# Nanobody variants against a helical importin site

A helical surface that mixes nonpolar and charged side chains poses a chemical problem: a binder must fit its contours while compensating any polar groups it strips of water. Here that surface belongs to an importin N-terminal domain-containing protein from Mesangiospermae, and the binder is a nanobody. All structures and binding effects below are computed predictions, not laboratory measurements.

Target sequence: MAANVDRDKQWLIECLTATLDTNRDVRSFAEAALHQASLQPGFAVALAGITANKELPLGLRQISLL

Starting nanobody: DVQLVESGGGLVQPGGSLRLSCAASGRTSIIKSMGWFRQAPGKEREFIGAIVLRFGVIYYAVSEKGRFTISRDNSKNTLYLQMNSLRPEDTAVYYCAASLSSLEVAKPEGVDYWGQGTLVTVSS

Predicted structure:
């Protein structure tokens, strides 16, 4: 249970990071992946964990507020 | 390690169809995404589309005009590219790509494994 939440957070961090990629197709692919993830149970909890995590880069935390 | 083998290329008349296959073998459990690129003579390698294996999210490049469809078999070891209404400008070497990253497969620099390519020639 806890390990699955950590993996979901890591995947979500990967997606959010990709939304900042200089390549348009990488950004668009990331946005599609995030949309699909937003339909899953627990998405909001995982996203809130990223926003609250002071050990993560400030830019990534700001993106997660969207 | 990971090996990708494309098949299904060949000579086809304009308006025709082809189905390309990409068989993945080896340590396939480390792959997070797969996709298709193509390279026409004298041009840069062009992204066609990709799938994130975890959720089955499929994305097509903006340049793709709805004639191509990406799918996979249930084992997730084989990726397909169905190409319909082919035109002479679709003549290219088509490459299967795989990445250890979920999303960076969409750019050549994010691809970790390439196939050898399969040639598609569209000519009357």
């Amino acid at each position: 249970m806890a390990a699955n939440v950590d993996r979901d957070k890591q995947w979500l961090i990967e997606c959010l990071t990709a939304t900042l990629d200089t390549n348009r197709d990488v950004r668009s692919f990331a946005e599609a992946a995030l949309h699909q993830a937003s339909l899953q149970p627990g998405f909001a909890v995982a996203l809130a964990g990223i926003t609250a995590n002071k050990e993560l880069p400030l830019g990534l935390r700001q993106i997660s507020l969207l | 390690d990971v090996q990708l083998v494309e098949s299904g290329g060949g000579l086809v008349q304009p308006g025709g169809s082809l189905r390309l296959s990409c068989a993945a073998s080896g340590r396939t459990s480390i792959i997070k995404s797969m996709g298709w690129f193509r390279q026409a003579p004298g041009k840069e390698r062009e992204f066609i589309g990709a799938i994130v294996l975890r959720f089955g999210v499929i994305y097509y490049a903006v340049s793709e005009k709805g004639r191509f469809t990406i799918s996979r078999d249930n084992s997730k070891n084989t990726l397909y590219l169905q190409m319909n209404s082919l035109r002479p400008e679709d003549t290219a070497v088509y490459y299967c790509a795989a990445s250890l990253s979920s999303l960076e497969v969409a750019k050549p620099e994010g691809v970790d494994y390439w196939g050898q390519g399969t040639l598609v020639t569209v000519s009357s």

Numbering is sequential along each chain and follows no antibody scheme. Swapped residues belong to the binder, and the partners they contact to the target. Each mutant is built on the best design so far, the template, and its swaps carry forward only if it replaces that template.

## Mutant 1

Threonine goes in place of Tyr59, which contacts target Asp25, Ser28 and Phe29, and leucine in place of Glu104, near target Asp21. So edited, the nanobody is predicted to bind more strongly and becomes the template. Thr59 keeps only Phe29, while Leu104 meets Val26. Relieving repulsion from Asp21 plausibly outweighs the lost tyrosine contacts.

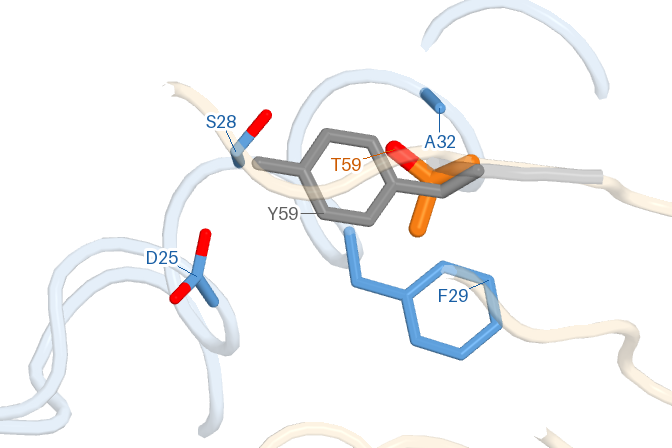
Threonine (orange) in place of Tyr59 (gray), with target Asp25, Ser28 and Phe29 (blue). In every panel, a dashed line is a polar contact in that particular model; the discussion ignores those that don't recur across predictions.

## Mutant 2

Leucine goes in place of Phe55 and serine in place of Thr59, which touch target Trp11 and Phe29 respectively. Glycine replaces Leu103, which lies against Cys15, Ala18, Phe29 and Ala30. As modeled, these swaps appear to impair binding. Leu55 and Ser59 retain their partners, but Gly103 hardly reaches the target, probably leaving a nonpolar gap.

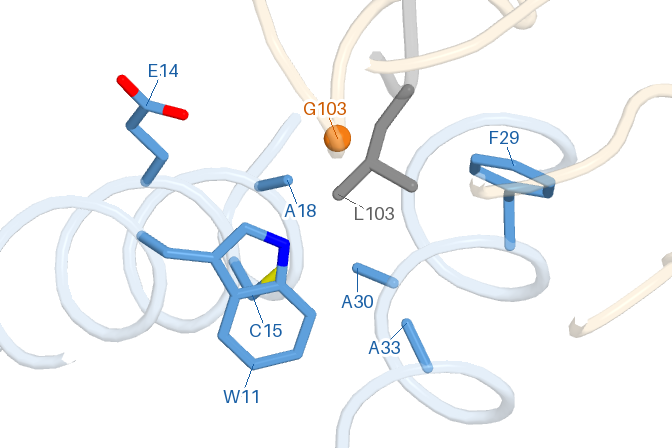
Glycine in place of Leu103, with target Cys15, Ala18 and Phe29.

## Mutant 3

This mutant has glutamate in place of Arg54, near target Arg7, phenylalanine in place of Leu103, on the nonpolar patch around Ala18, and histidine in place of Leu104, on Val26. It is expected to come out ahead and becomes the template. Glu54 forms a salt bridge with Arg7, Phe103 additionally reaches Trp11, Glu14 and Ala33, and His104 hydrogen-bonds to Asp21. Charge pairing and fuller packing may both contribute.

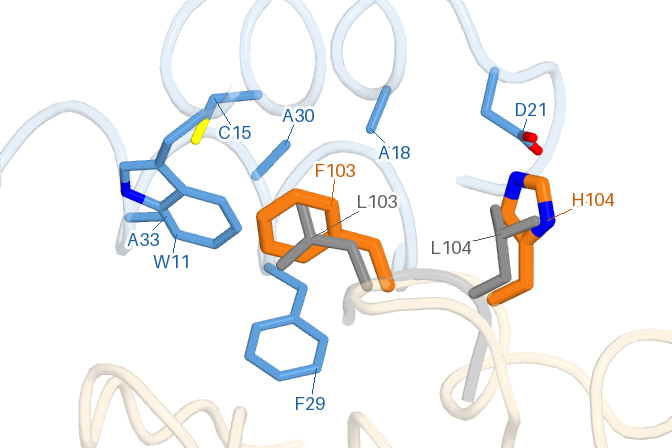
Phenylalanine and histidine in place of Leu103 and Leu104, with target Trp11, Asp21 and Phe29.

## Mutant 4

Serine goes in place of Phe55, which contacts target Trp11 and Gln36, and tyrosine in place of Phe103, on the nonpolar patch. Against the template, the prediction is worse. Tyr103 hydrogen-bonds to Trp11, but Ser55 only grazes Gln36. Losing a ring or burying a hydroxyl could be responsible.

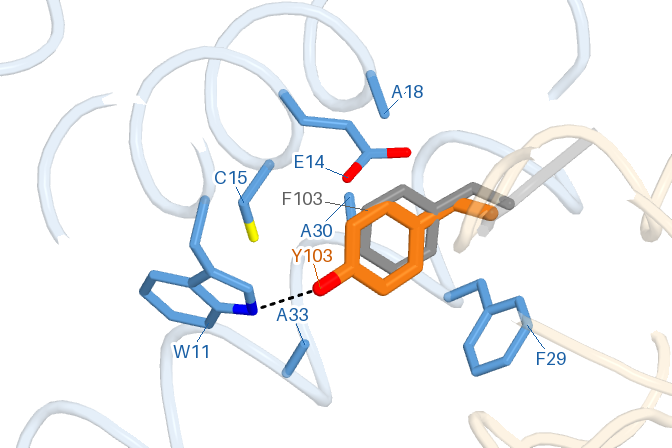
Tyrosine in place of Phe103, with target Trp11, Glu14 and Phe29.

## Mutant 5

Leucine goes in place of Glu54, paired with target Arg7, and aspartate in place of Phe55, on Trp11. On this prediction, binding would be weaker. Leu54 finds no lasting partner and Asp55 makes scant contact, suggesting that CDR2 loses both electrostatic and nonpolar support.

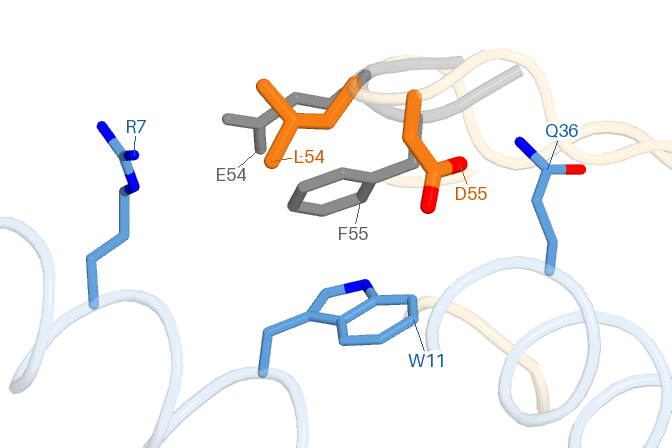
Leucine and aspartate in place of Glu54 and Phe55, with target Arg7, Trp11 and Gln36.

## Mutant 6

Lysine goes in place of Val57, which covers target Phe29, Ala32 and Ala33. Tyrosine replaces Ile58, which grazes Ala32, and tryptophan replaces Phe103 on the nonpolar patch. The edited nanobody is predicted to bind less strongly. It shifts position, with Trp103 keeping the same partners, Tyr58 reaching Gln40 and Lys57 disengaging. The charged lysine probably suits valine's nonpolar site poorly.

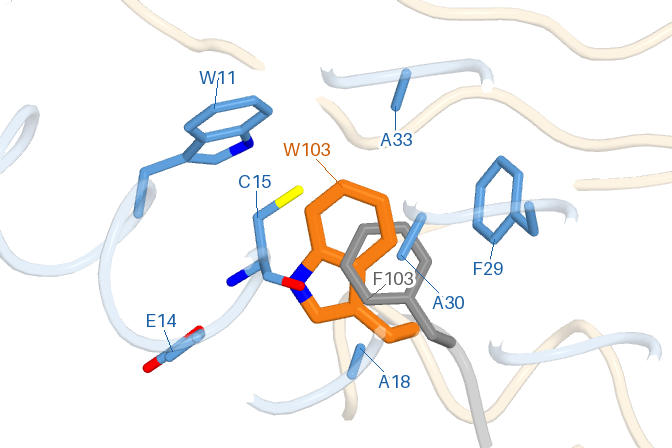
Tryptophan in place of Phe103, with target Trp11, Ala18 and Phe29.

## Mutant 7

Tyrosine goes in place of Glu54, the partner of target Arg7, and serine in place of Ala106, against Asp25 and Val26. The modeled pair appears to impair binding greatly. Tyr54 contacts Arg7, Asp8 and Trp11, and Ser106 keeps alanine's neighbors. The lost salt bridge or a poorly solvated serine hydroxyl may explain the decline.

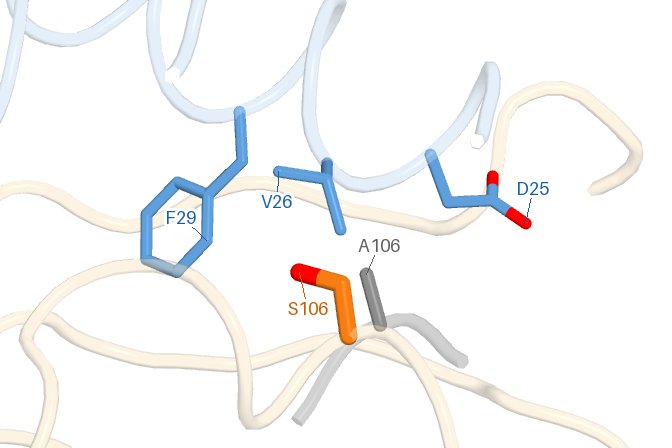
Serine in place of Ala106, with target Asp25, Val26 and Phe29.

## Mutant 8

Tyrosine goes in place of Thr59, on target Phe29, and asparagine in place of Ser101, which lacks a stable partner. The mutant is expected to finish ahead and becomes the template. Tyr59 again hydrogen-bonds to Asp25 and lies along Ser28 and Phe29. Asn101 only brushes Glu14, so the restored tyrosine is the likelier contributor.

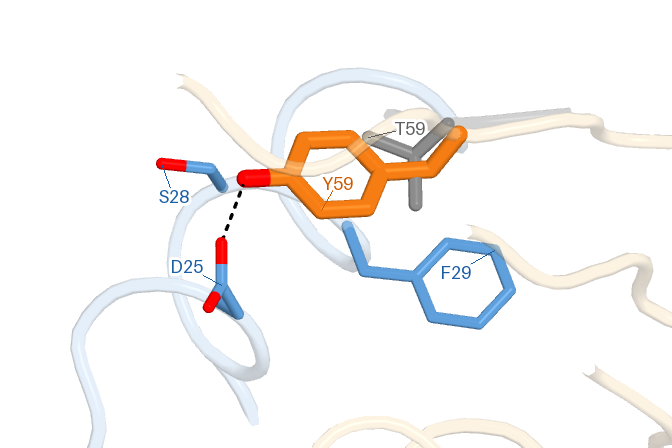
Tyrosine in place of Thr59, with target Asp25, Ser28 and Phe29.

## Mutant 9

Glutamate goes in place of Ile51 and lysine in place of Asn101, which skim target Phe29 and Glu14 respectively. Isoleucine replaces Ser102, which touches Trp11 and hydrogen-bonds to Glu14. Relative to the template, predicted binding is far worse. Glu51 and Lys101 remain peripheral, while Ile102 keeps the backbone bond to Glu14 but loses the side-chain one. That loss may matter, as may a charge disturbing the fold at 51.

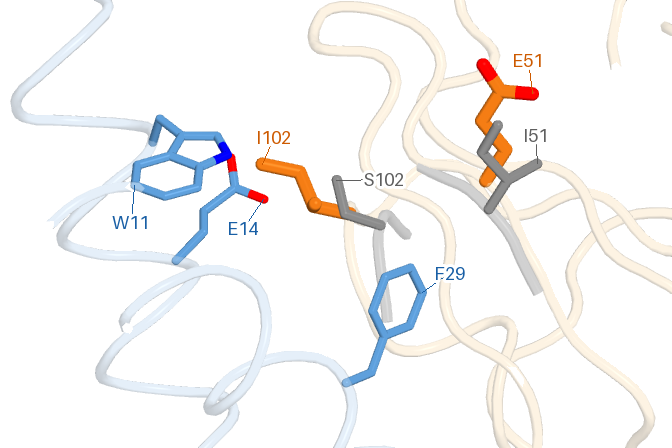
Glutamate and isoleucine in place of Ile51 and Ser102, with target Trp11, Glu14 and Phe29.

## Mutant 10

Isoleucine goes in place of Phe55, on target Trp11, and aspartate in place of Phe103, on the nonpolar patch. By this prediction, binding would be far weaker. No reliable bound arrangement emerges, plausibly because burying a carboxylate near target Glu14 is costly.

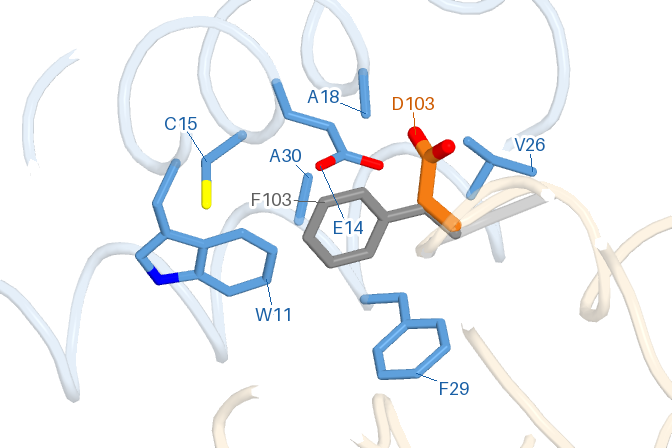
Aspartate in place of Phe103, overlaid on the template's pose, with target Trp11, Glu14 and Phe29.

## Mutant 11

Threonine goes in place of Ala50, glutamate in place of Val57 and leucine in place of Phe103, all at positions touching target Phe29. With these swaps, the nanobody is predicted to bind much less strongly. Its placement is too uncertain to assign contacts, though added polarity around Phe29 is a possible cause.

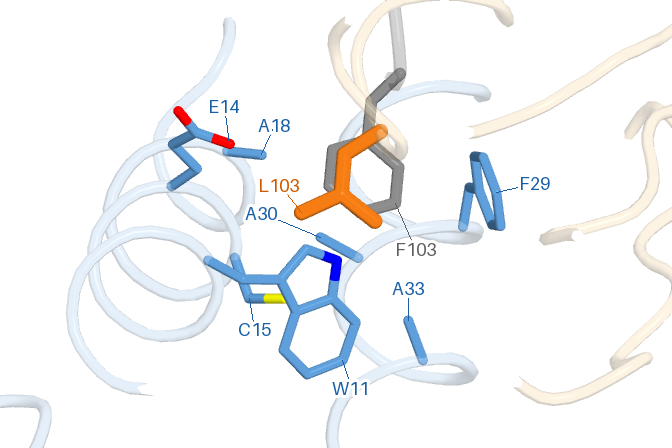
Leucine in place of Phe103, with target Trp11, Ala18 and Phe29.

## Mutant 12

This mutant has histidine in place of Glu54, paired with target Arg7, leucine in place of Gly56, just reaching Gln36, and isoleucine in place of Phe103, on the nonpolar patch. Modeled binding appears severely impaired. His54 loses the salt bridge, Leu56 has no consistent partner, and Ile103 gains Val26 but misses Trp11, Glu14 and Ala33. These losses probably add up.

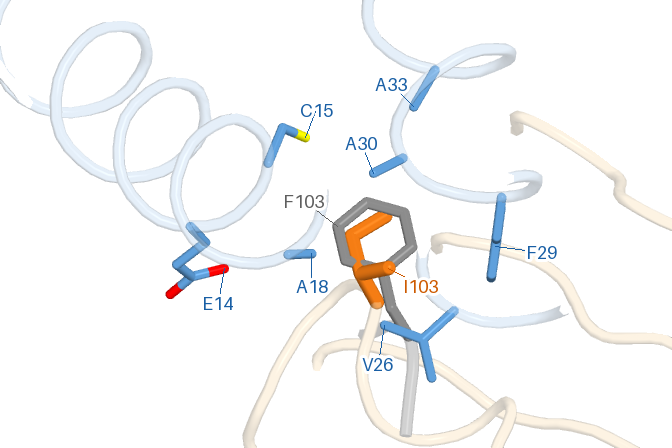
Isoleucine in place of Phe103, with target Ala18, Val26 and Phe29.

## Mutant 13

Phenylalanine goes in place of Ile51, which skims target Phe29, and histidine in place of Tyr59, bonded to Asp25. The mutant is expected to fall far behind the template. His59 hydrogen-bonds to Ser28 and the Phe29 backbone instead, and Phe51 stays marginal. Losing Asp25 or crowding the base of CDR2 could be the cause.

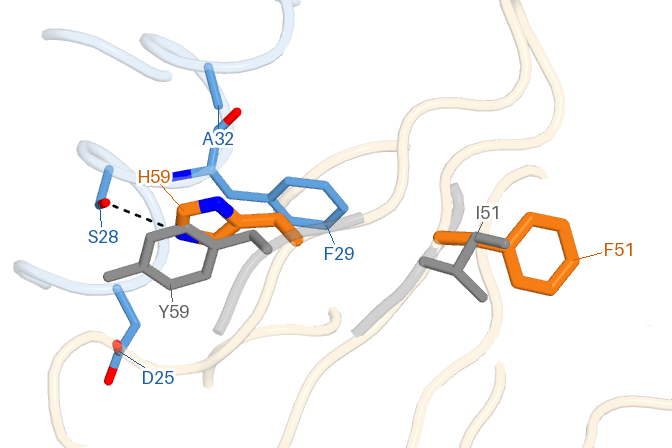
Phenylalanine and histidine in place of Ile51 and Tyr59, with target Asp25, Ser28 and Phe29.

## Mutant 14

Methionine goes in place of Val52, against target Trp11 and Phe29, tyrosine in place of Asn101, brushing Glu14, and glutamine in place of Lys107, salt-bridged to Asp21. The computed result is far worse than the template's. Met52 and Tyr101 keep similar contacts, while Gln107 trades the salt bridge for a hydrogen bond to Asn23. Binder Ser102 and Phe103 also lose Trp11, perhaps crowded by methionine.

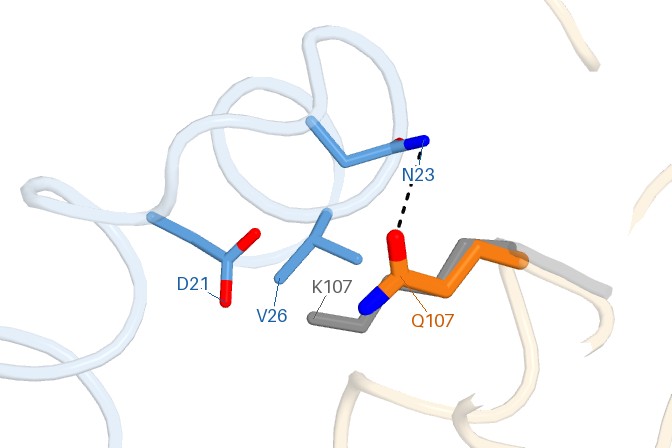
Glutamine in place of Lys107, with target Asp21, Asn23 and Val26.

## Mutant 15

Histidine goes in place of binder Lys32, grazing target Glu14, isoleucine in place of Phe103, on the nonpolar patch, and lysine in place of His104, now only skirting Asp21 and Val26. On this prediction, binding would be much weaker. His32 and Lys104 offer little contact, and Ile103 again misses Trp11, suggesting that it cannot match the ring's reach.

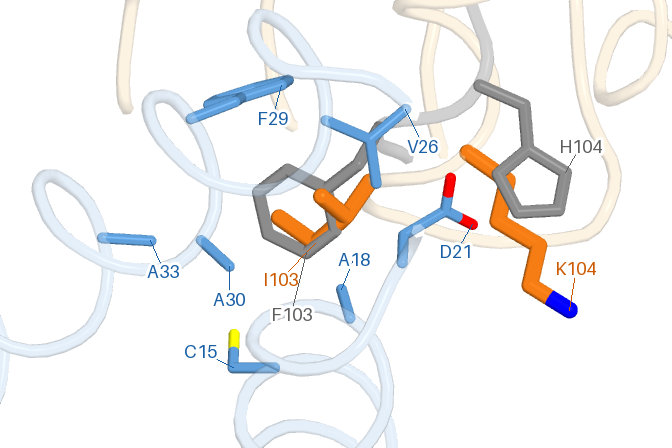
Isoleucine and lysine in place of Phe103 and His104, with target Ala18, Asp21 and Phe29.

## Mutant 16

Isoleucine goes in place of Phe55, which contacts target Trp11 and Gln36, and phenylalanine in place of Tyr59, bonded to Asp25. This nanobody is predicted to bind far less strongly. Both positions retain their packing partners, but the hydrogen bonds to Gln36 and Asp25 disappear. Binder Val52 and Val57 also shed contacts, suggesting a loosened CDR2.

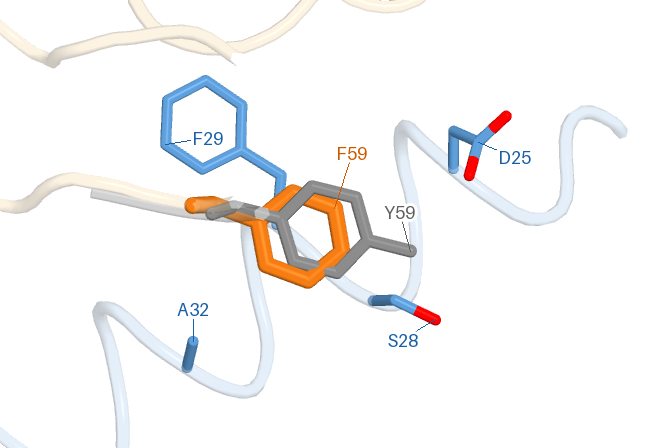
Phenylalanine in place of Tyr59, with target Asp25, Ser28 and Phe29.

## Mutant 17

Aspartate goes in place of Val52 and isoleucine in place of Val57, both on target Phe29, with arginine in place of Ala106, against Asp25 and Val26. As modeled, the combination appears to impair binding sharply. No dependable complex results, possibly because charged groups enter closely packed positions.

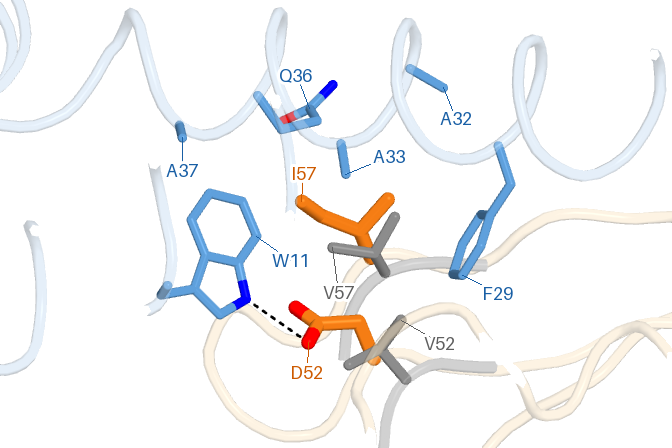
Aspartate and isoleucine in place of Val52 and Val57, with target Trp11, Phe29 and Ala33.

## Mutant 18

Threonine goes in place of Ile51, which skims target Phe29, and leucine in place of Lys107, paired with Asp21. The mutant is expected to trail the template. Thr51 remains peripheral and Leu107 still touches Asn23 and Val26, making the missing salt bridge a plausible cause.

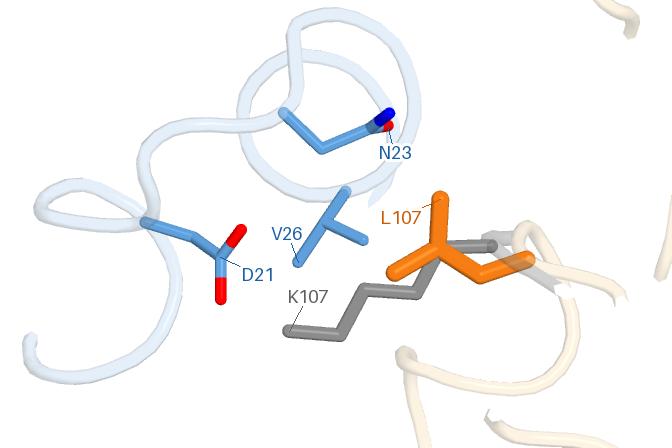
Leucine in place of Lys107, with target Asp21, Asn23 and Val26.

## What the predictions favor

Mutant 8 is the best design, differing from the start by Glu54, Asn101, Phe103 and His104. Its predicted binding is far better than the starting nanobody's, and its interface is modeled with moderate confidence.

Final sequence: DVQLVESGGGLVQPGGSLRLSCAASGRTSIIKSMGWFRQAPGKEREFIGAIVLEFGVIYYAVSEKGRFTISRDNSKNTLYLQMNSLRPEDTAVYYCAASLNSFHVAKPEGVDYWGQGTLVTVSS

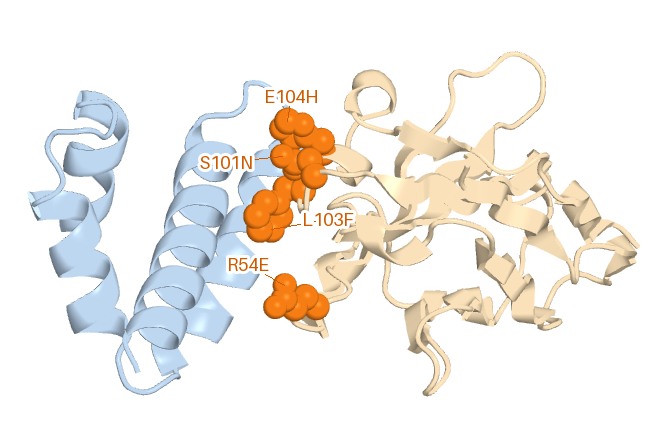
The final complex, with the target pale blue, the binder pale orange and side chains that differ from the start as orange spheres.

Every mutant combines swaps, so preferences at single positions are inferences. The predictions favor a nonpolar center, with binder Phe103 spanning target Trp11 to Phe29, Phe55 against Trp11, and compact Ala50, Val52 and Val57 around Phe29. Small Ala106 fits against Asp25 and Val26.

Around this center, they favor matched polar groups: an acid at binder position 54 for target Arg7, lysine at 107 for Asp21, tyrosine at 59 for Asp25 and serine at 102 for Glu14. They disfavor breaking these pairs, placing an acid at 104 near Asp21, removing the rings at 55 and 103, or introducing charge at 52, 55, 57 or 103.